This site asks a binder to handle two kinds of chemistry at once. Its helices expose aromatic and aliphatic side chains interspersed with polar groups, while the neighbouring loops carry arginines, so a partner has to cover a greasy surface without stranding hydrogen-bonding groups or charges. The target is a DUF982 domain-containing protein from Rhizobium, possibly a single domain of it, and the binder is an antibody Fv. All structures and binding outcomes here come from prediction, and none has been measured.

Target sequence: MGSVINVGFSLIWETPVVIHKGDFCTRAIDGPREALRYLQRDFGRRSGQLYWSAVYSCMMALRYRSAPELARKYFIIACGSARIDVD

Starting Fv: VH: QVQLVQSGAEVKKPGASVKVSCKASGYSFTNAFFHWVRQAPGQGLEWMGTIDANIGFKNYAQKFQGRVSMTRDTSTSTVYMELSSLRYEDTAVYYCARTDVSLSDDPDYISDAPLEYWGQGTLVTVSS VL: QSVLTQPASVSGSPGQSITISCTGTSSDVGDFDYVSWYQQHPGKAPKLMIYEDSKRASGVSSRFSGSKSGNTASLTISGLQAEDEADYYCFSFAYKKNGVFGGGTKLTVL

Numbering runs sequentially along each chain. Antibody residues are marked HC (heavy chain) or LC (light chain), and unmarked residues belong to the target. Each step is compared with the parent, the best design up to that point.

In the starting model, CDR-H1 and CDR-H2 cover the helical stretch from Gln49 to Tyr56, and HC Asp52 hydrogen bonds to Ser53 and Tyr74. CDR-H3 lies along the stretch from Tyr74 to Ser81. The light chain meets the loop arginines, with LC Asp33 forming a salt bridge to Arg45.

## Step 1: Serine and threonine substitutions

HC Asn59Ser, HC Ser111Thr and LC Lys96Ser go in together. HC Asn59 grazes Gln49, HC Ser111 grazes Leu50, and LC Lys96 has no consistent contact. Predicted affinity falls, and the parent stays. The variant has no reliable pose, and such faint original contacts do not reveal which change is responsible.

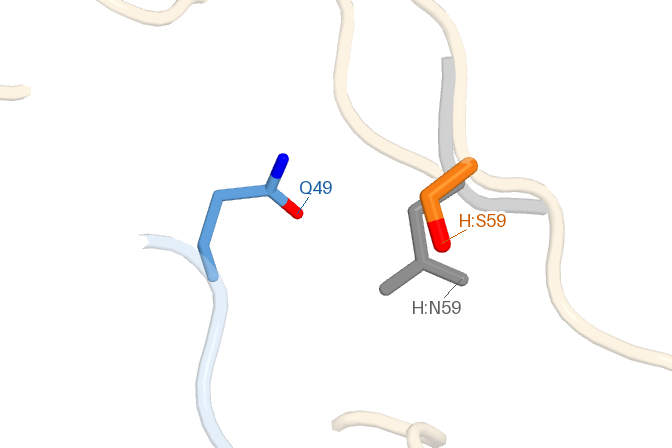
HC Asn59Ser near Gln49, overlaid on the parent's pose, with the old side chain gray, the new one orange and target residues blue. Dashes in these pictures mark polar contacts in a single prediction; the text follows the consensus of the predictions, so the two can differ.

## Step 2: Around Gln49 and Leu50

HC Thr50Ser and HC Asn59Ser in CDR-H2 are combined with HC Val101Leu in CDR-H3. HC Thr50 rests against Gln49, which HC Asn59 only brushes, and HC Val101 just reaches Leu50. The combination is predicted to be deleterious and is set aside. No dependable pose emerges. Removing the threonine methyl could loosen packing on Gln49, but HC Asn59Ser is common to both sets so far, and neither isolates it.

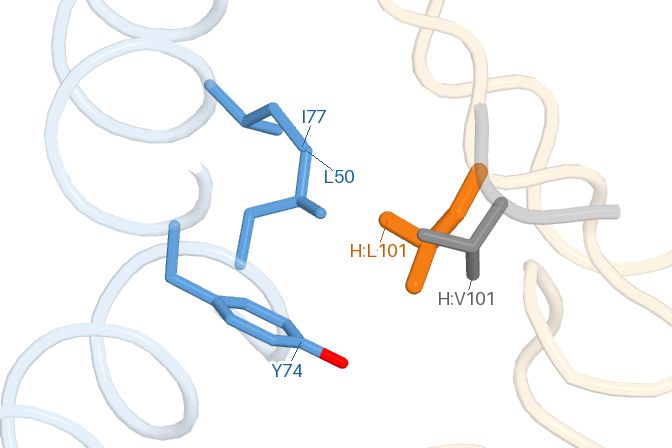
HC Val101Leu with target Leu50, Tyr74 and Ile77.

## Step 3: Charge reversal in CDR-L3

LC Lys97Glu replaces a lysine that lies against Trp52. The variant scores below the parent in the prediction, and cannot be placed with confidence. Lysine offers an indole ring a long aliphatic stem and a positive tip, so a shorter, negative side chain plausibly suits this neighbourhood less well.

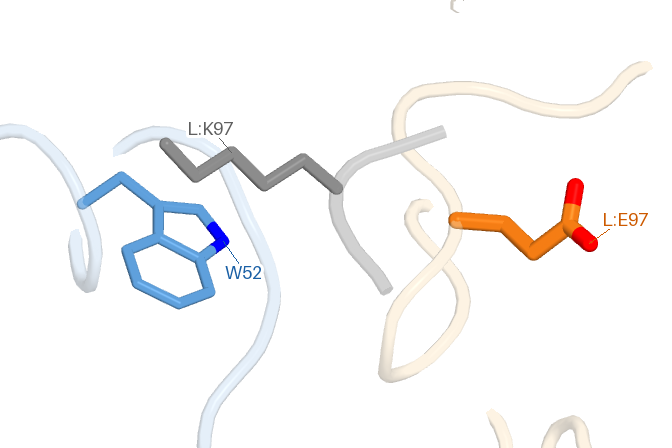
LC Lys97Glu beside target Trp52, overlaid on the parent's pose.

## Step 4: Leucine at HC 57

HC Phe57, in CDR-H2, packs against both Trp52 and Tyr56. With HC Phe57Leu, the Fv is expected to be a weaker binder. Its pose is uncertain, but leucine keeps hydrophobic character while giving up the flat ring, which suggests that shape matters against these two aromatics.

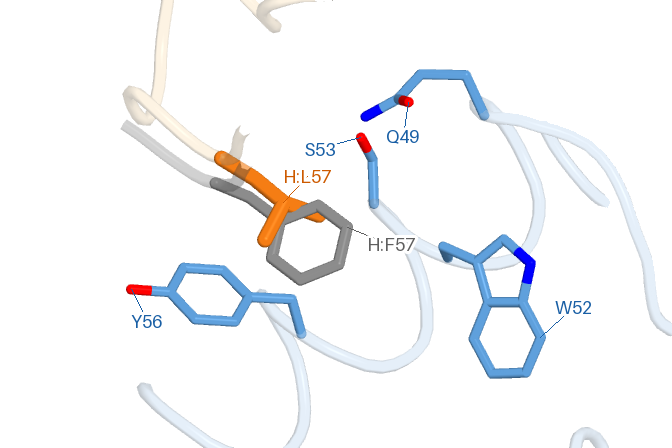
HC Phe57Leu with target Gln49, Trp52, Ser53 and Tyr56.

## Step 5: Histidine at HC 57

HC Phe57His puts a different ring at the same contact with Trp52 and Tyr56. The change is predicted to be damaging, so phenylalanine remains. Again there is no trustworthy pose. Imidazole is smaller and much more polar than phenyl, and the likely lesson is that this position needs a broad nonpolar face as well as flatness.

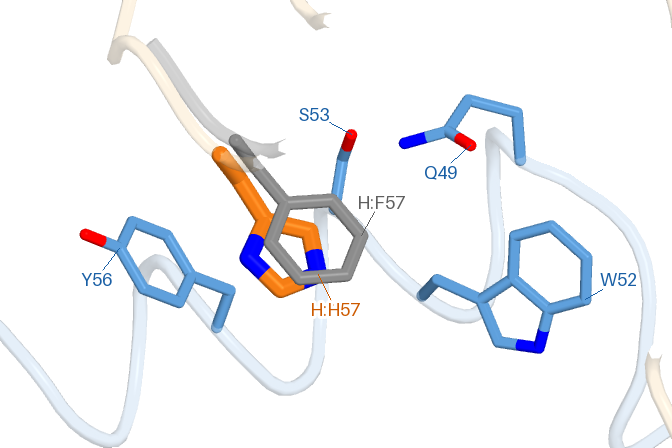
HC Phe57His with target Gln49, Trp52, Ser53 and Tyr56.

## Step 6: Tryptophan in CDR-L1

LC Phe32Trp enlarges a residue that has only a glancing contact with Arg45. The change is predicted to be neutral, and the parent is kept. Tryptophan makes an equally slight contact with Ser47. At the rim of the interface, the extra ring area apparently finds little to bury.

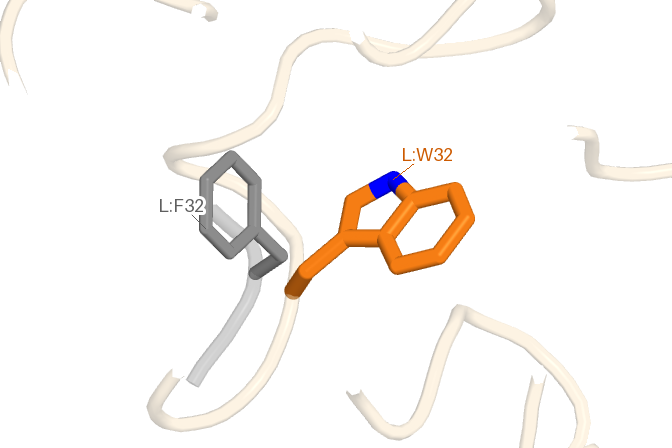
LC Phe32Trp, with no target residue close enough to be drawn.

## Step 7: Tryptophan in CDR-H1

HC Phe33Trp makes the same substitution at a residue seated on Gln49 and Leu50. Predicted affinity falls sharply, and the change is dropped. No convincing pose is found. Unlike LC Phe32, this ring already sits against the target helix, where there may be no room for an indole.

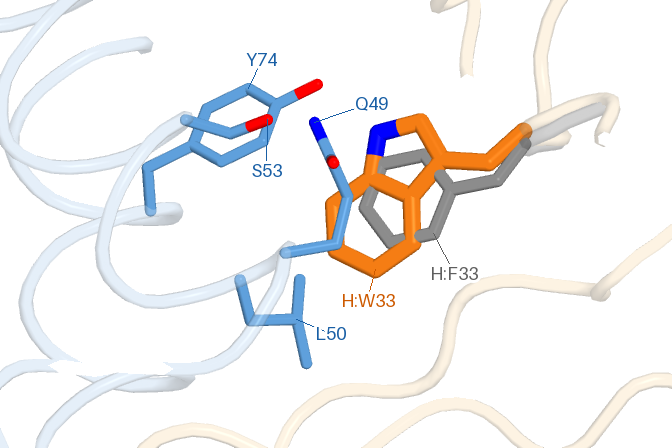
HC Phe33Trp with target Gln49, Leu50, Ser53 and Tyr74, overlaid on the parent's pose.

## Step 8: An acid in CDR-H3

HC Ser102Asp adds a negative charge at a position that scarcely reaches Ile77. This is predicted to be beneficial, and the variant becomes the parent. The aspartate is just as marginal to Ile77, while LC Phe93 loses its packing on Gln49, so the contacts do not explain the gain. An effect on loop shape, or a longer-range attraction to the site's basic residues, is possible.

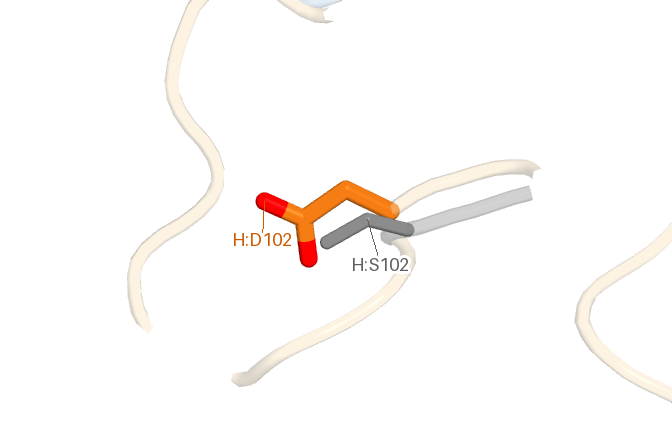
HC Ser102Asp, with no target residue close enough to be drawn.

## Step 9: A hydroxyl in CDR-L3

LC Phe93Tyr modifies the ring lying over Gly48. Predicted affinity rises, and the tyrosine is carried forward. It keeps the Gly48 contact, and HC Val101 now packs properly against Leu50. Glycine leaves the backbone accessible to a flat ring. The hydroxyl shows no hydrogen bond to the target, so the benefit may come from a small adjustment in how the Fv sits.

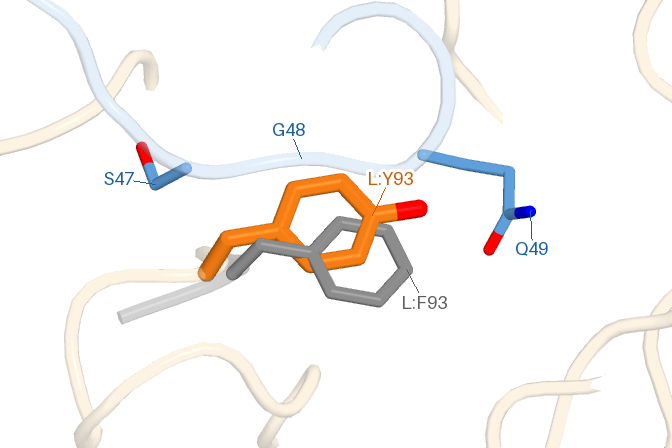
LC Phe93Tyr with target Ser47, Gly48 and Gln49.

## Step 10: Isoleucine at HC 57

HC Phe57Ile places a beta-branched side chain where the phenyl spans Trp52 and Tyr56. The model scores it below the parent, which stands. Isoleucine holds Tyr56 but loses Trp52. Elsewhere, HC Asp112 gains hydrogen bonds to the backbone of Gln49 and Leu50, and LC Lys55 no longer sits near the like charge of Arg83, but HC Val101 lets go of Leu50 and HC Ile110 of Ile77. As with leucine, an aliphatic group seems unable to replace the ring's coverage.

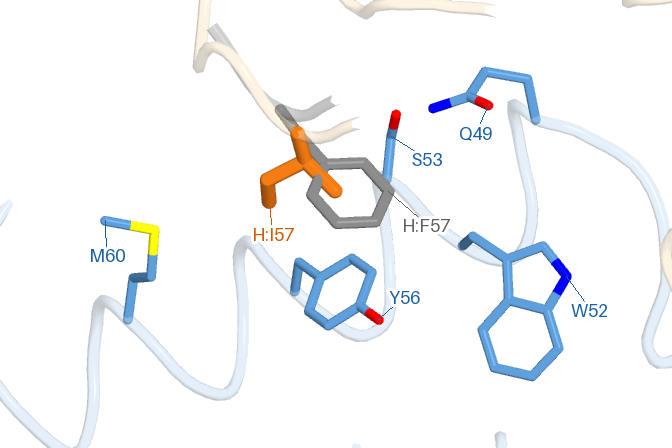
HC Phe57Ile with target Gln49, Trp52, Ser53, Tyr56 and Met60.

## Step 11: Moving a branch in CDR-H3

HC Leu103, which now packs against Tyr74, is exchanged for its isomer by HC Leu103Ile. The result is expected to be a weaker binder and is not kept. Isoleucine actually touches more residues, namely Lys73, Tyr74 and Ile77. However, the salt bridges from HC Asp105 to Lys73 and from LC Glu52 to Arg83 disappear, as does HC Ile110's packing on Ile77. In this parent, branching next to the backbone may shift the loop at a cost to other contacts.

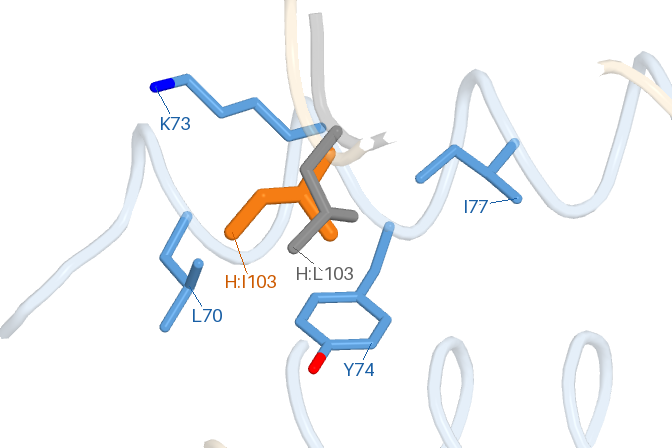
HC Leu103Ile with target Leu70, Lys73, Tyr74 and Ile77.

## Step 12: Along CDR-H3

HC Val101Gly, HC Leu103Arg and HC Ser111His are introduced together. The valine packs against Leu50 and the leucine against Tyr74, while the serine makes no lasting contact. The set is predicted to be severely damaging and is discarded, with no credible pose to inspect. Glycine removes a hydrophobic contact and frees the backbone, and arginine brings positive charge near Lys73. Either could hurt, though their effects cannot be separated from the histidine's.

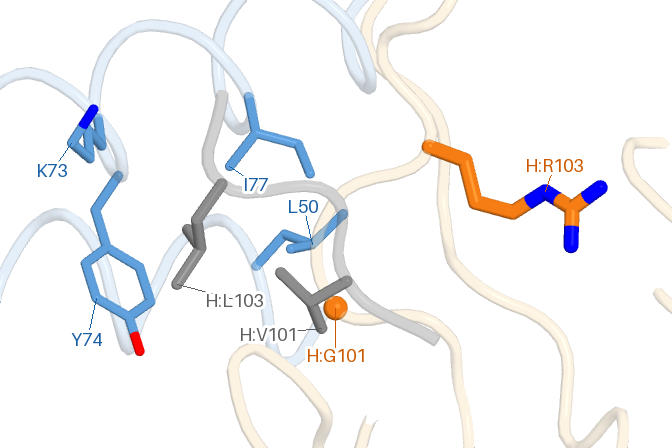
HC Leu103Arg and HC Val101Gly with target Leu50, Lys73, Tyr74 and Ile77, overlaid on the parent's pose.

## Step 13: CDR-H1 and CDR-L3 together

HC Phe33Tyr accompanies LC Lys97Thr and LC Asn98Arg. In the parent, HC Phe33 covers Gln49, Leu50 and Ser53, LC Lys97 lies against Trp52, and LC Asn98 has no regular partner. Predicted affinity falls, leaving the parent in place.

The tyrosine keeps the ring's contacts and adds hydrogen bonds to Ser53 and the Gln49 backbone. LC Arg98 takes over Trp52 from the disengaged LC Thr97, and HC Pro107 reaches Ile77. Against this, HC Asp52 loses its packing on Tyr74 and HC Val101 on Leu50. New hydrogen bonds may not repay desolvation and disturbed packing, but no single change can be blamed.

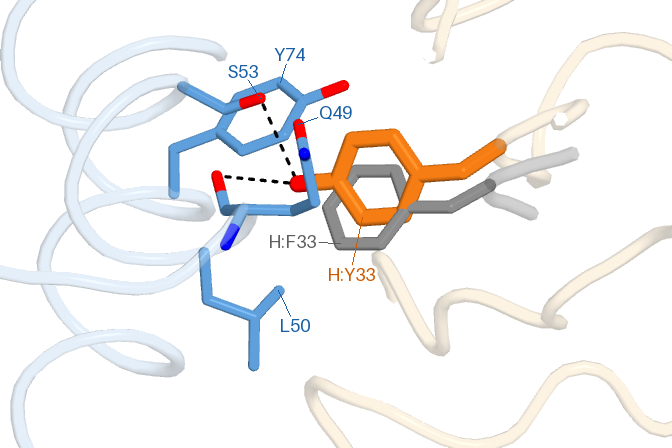
HC Phe33Tyr with target Gln49, Leu50, Ser53 and Tyr74.

## Step 14: Around Tyr74

HC Asn54Leu, HC Leu103Ile and HC Tyr109Thr are made together. HC Asn54 now only skims Leu70 and Tyr74, HC Leu103 packs against Tyr74, and HC Tyr109 has no stable contact. The combination is predicted to be advantageous, and all three changes pass into the new parent.

HC Leu54 packs against Tyr74 and HC Ile103 against Lys73 and Tyr74, while HC Thr109 stays clear of the target. HC Ser104 gains a hydrogen bond to Lys73, and the HC Ile110 backbone gains one to Arg83. The HC Asp105 salt bridge to Lys73 is lost, along with HC Phe33's contact with Ser53. Better nonpolar enclosure of Tyr74 is a reasonable explanation. Since HC Leu103Ile alone was unfavourable, the other changes either outweigh it or alter its setting.

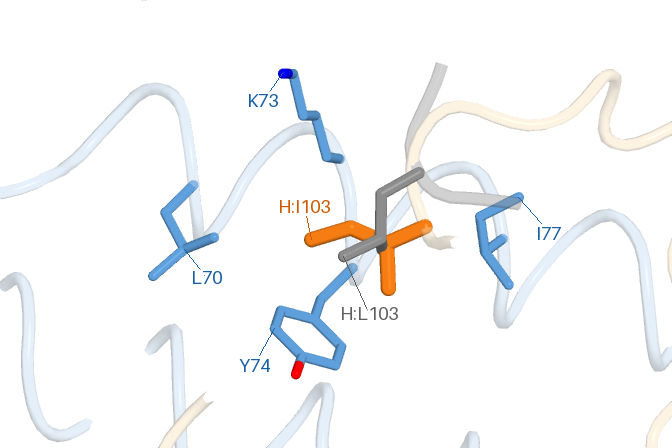
HC Leu103Ile with target Leu70, Lys73, Tyr74 and Ile77.

## Step 15: Glutamate at LC 97

LC Lys97Glu is made in the present parent, where the lysine no longer has a consistent target contact. The change is predicted to be deleterious and is not adopted. Glutamate makes no steady contact either. LC Asn98 gains a hydrogen bond to Trp52 and HC Pro107 packs against Ile77, but HC Ile110 loses Gly80, Ser81 and its backbone bond to Arg83. Lost packing on Trp52 therefore cannot explain both glutamate results, and an indirect effect on loop conformation or docking seems more likely.

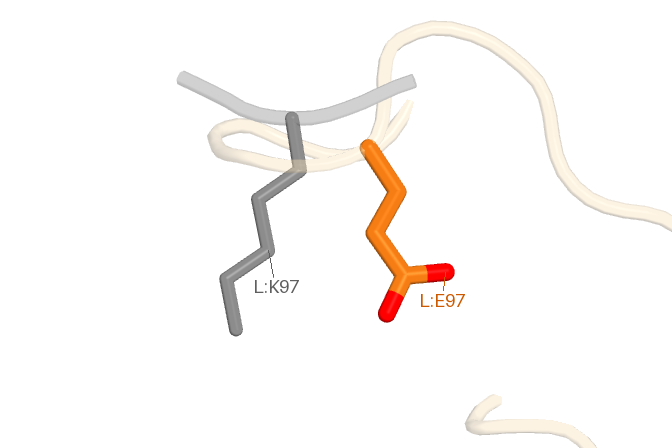
LC Lys97Glu, with no target residue close enough to be drawn.

## Step 16: Isoleucine at HC 57 in this parent

HC Phe57Ile replaces a ring that now contacts Trp52, Ser53 and Tyr56. The variant is expected to be a much weaker binder, and phenylalanine is retained. No pose can be assigned with confidence. The result agrees with every earlier substitution here, and the larger penalty may reflect greater reliance on the ring now that LC Lys97 has left Trp52.

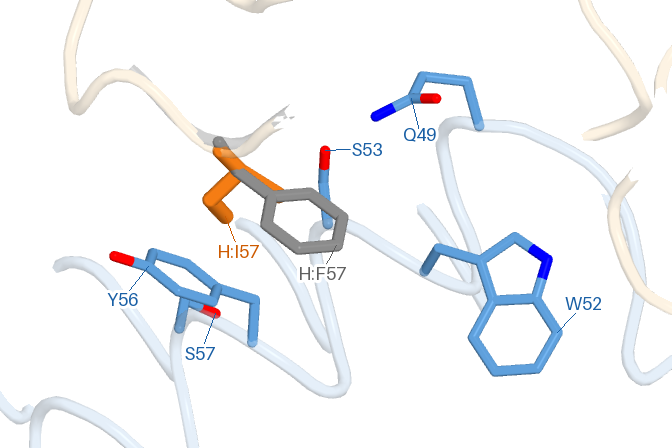
HC Phe57Ile with target Gln49, Trp52, Ser53, Tyr56 and Ser57, overlaid on the parent's pose.

## The resulting design

The best design comes from step 14 and carries HC Asn54Leu, HC Ser102Asp, HC Leu103Ile, HC Tyr109Thr and LC Phe93Tyr. It is predicted to be a much stronger binder than the start, although the modelled interface is only moderately confident.

Final Fv: VH: QVQLVQSGAEVKKPGASVKVSCKASGYSFTNAFFHWVRQAPGQGLEWMGTIDALIGFKNYAQKFQGRVSMTRDTSTSTVYMELSSLRYEDTAVYYCARTDVDISDDPDTISDAPLEYWGQGTLVTVSS VL: QSVLTQPASVSGSPGQSITISCTGTSSDVGDFDYVSWYQQHPGKAPKLMIYEDSKRASGVSSRFSGSKSGNTASLTISGLQAEDEADYYCFSYAYKKNGVFGGGTKLTVL

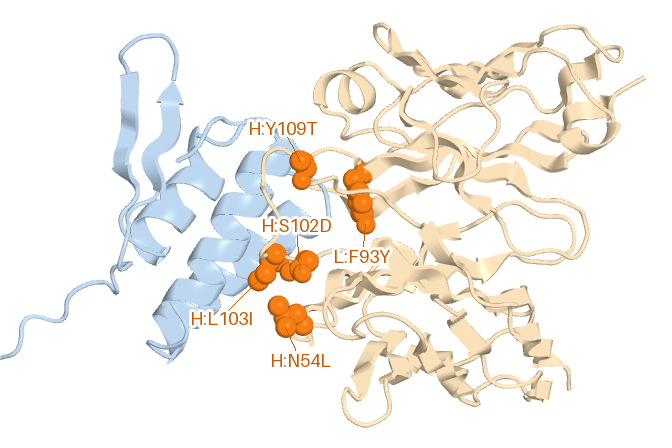
The final complex, with the target pale blue, the binder pale orange and side chains that differ from the start shown as orange spheres.

## What this target wants

The predictions favor a hydrophobic centre of well-fitted side chains. The clearest preference is for phenylalanine at HC 57, across Trp52 and Tyr56. Phenylalanine also suits HC 33 on Gln49 and Leu50, and tyrosine is preferred at LC 93 over Gly48. Aliphatic residues at HC 54, 55 and 103 surround Tyr74, with isoleucine at HC 103 favored only in combination. HC Val101 covers Leu50, and HC Ile110 lies along Ile77, Gly80 and Ser81.

The modelled polar contacts are mostly acids and hydroxyls. HC Asp52 hydrogen bonds to Ser53 and Tyr74, HC Ser104 meets Lys73, HC Asp112 and LC Asp33 pair with Arg45, and LC Glu52 pairs with Arg83. These positions were not varied, so their importance is inferred from the pose. Aspartate is also favored at HC 102, without a direct partner.

Acid is not welcome everywhere, however, and the predictions argue against glutamate at LC 97. They also disfavor aliphatic or smaller polar replacements at HC 57, tryptophan at HC 33, and probably stripping CDR-H3 of its hydrophobic contacts. A new local contact is worth judging against what the rest of the interface gives up for it.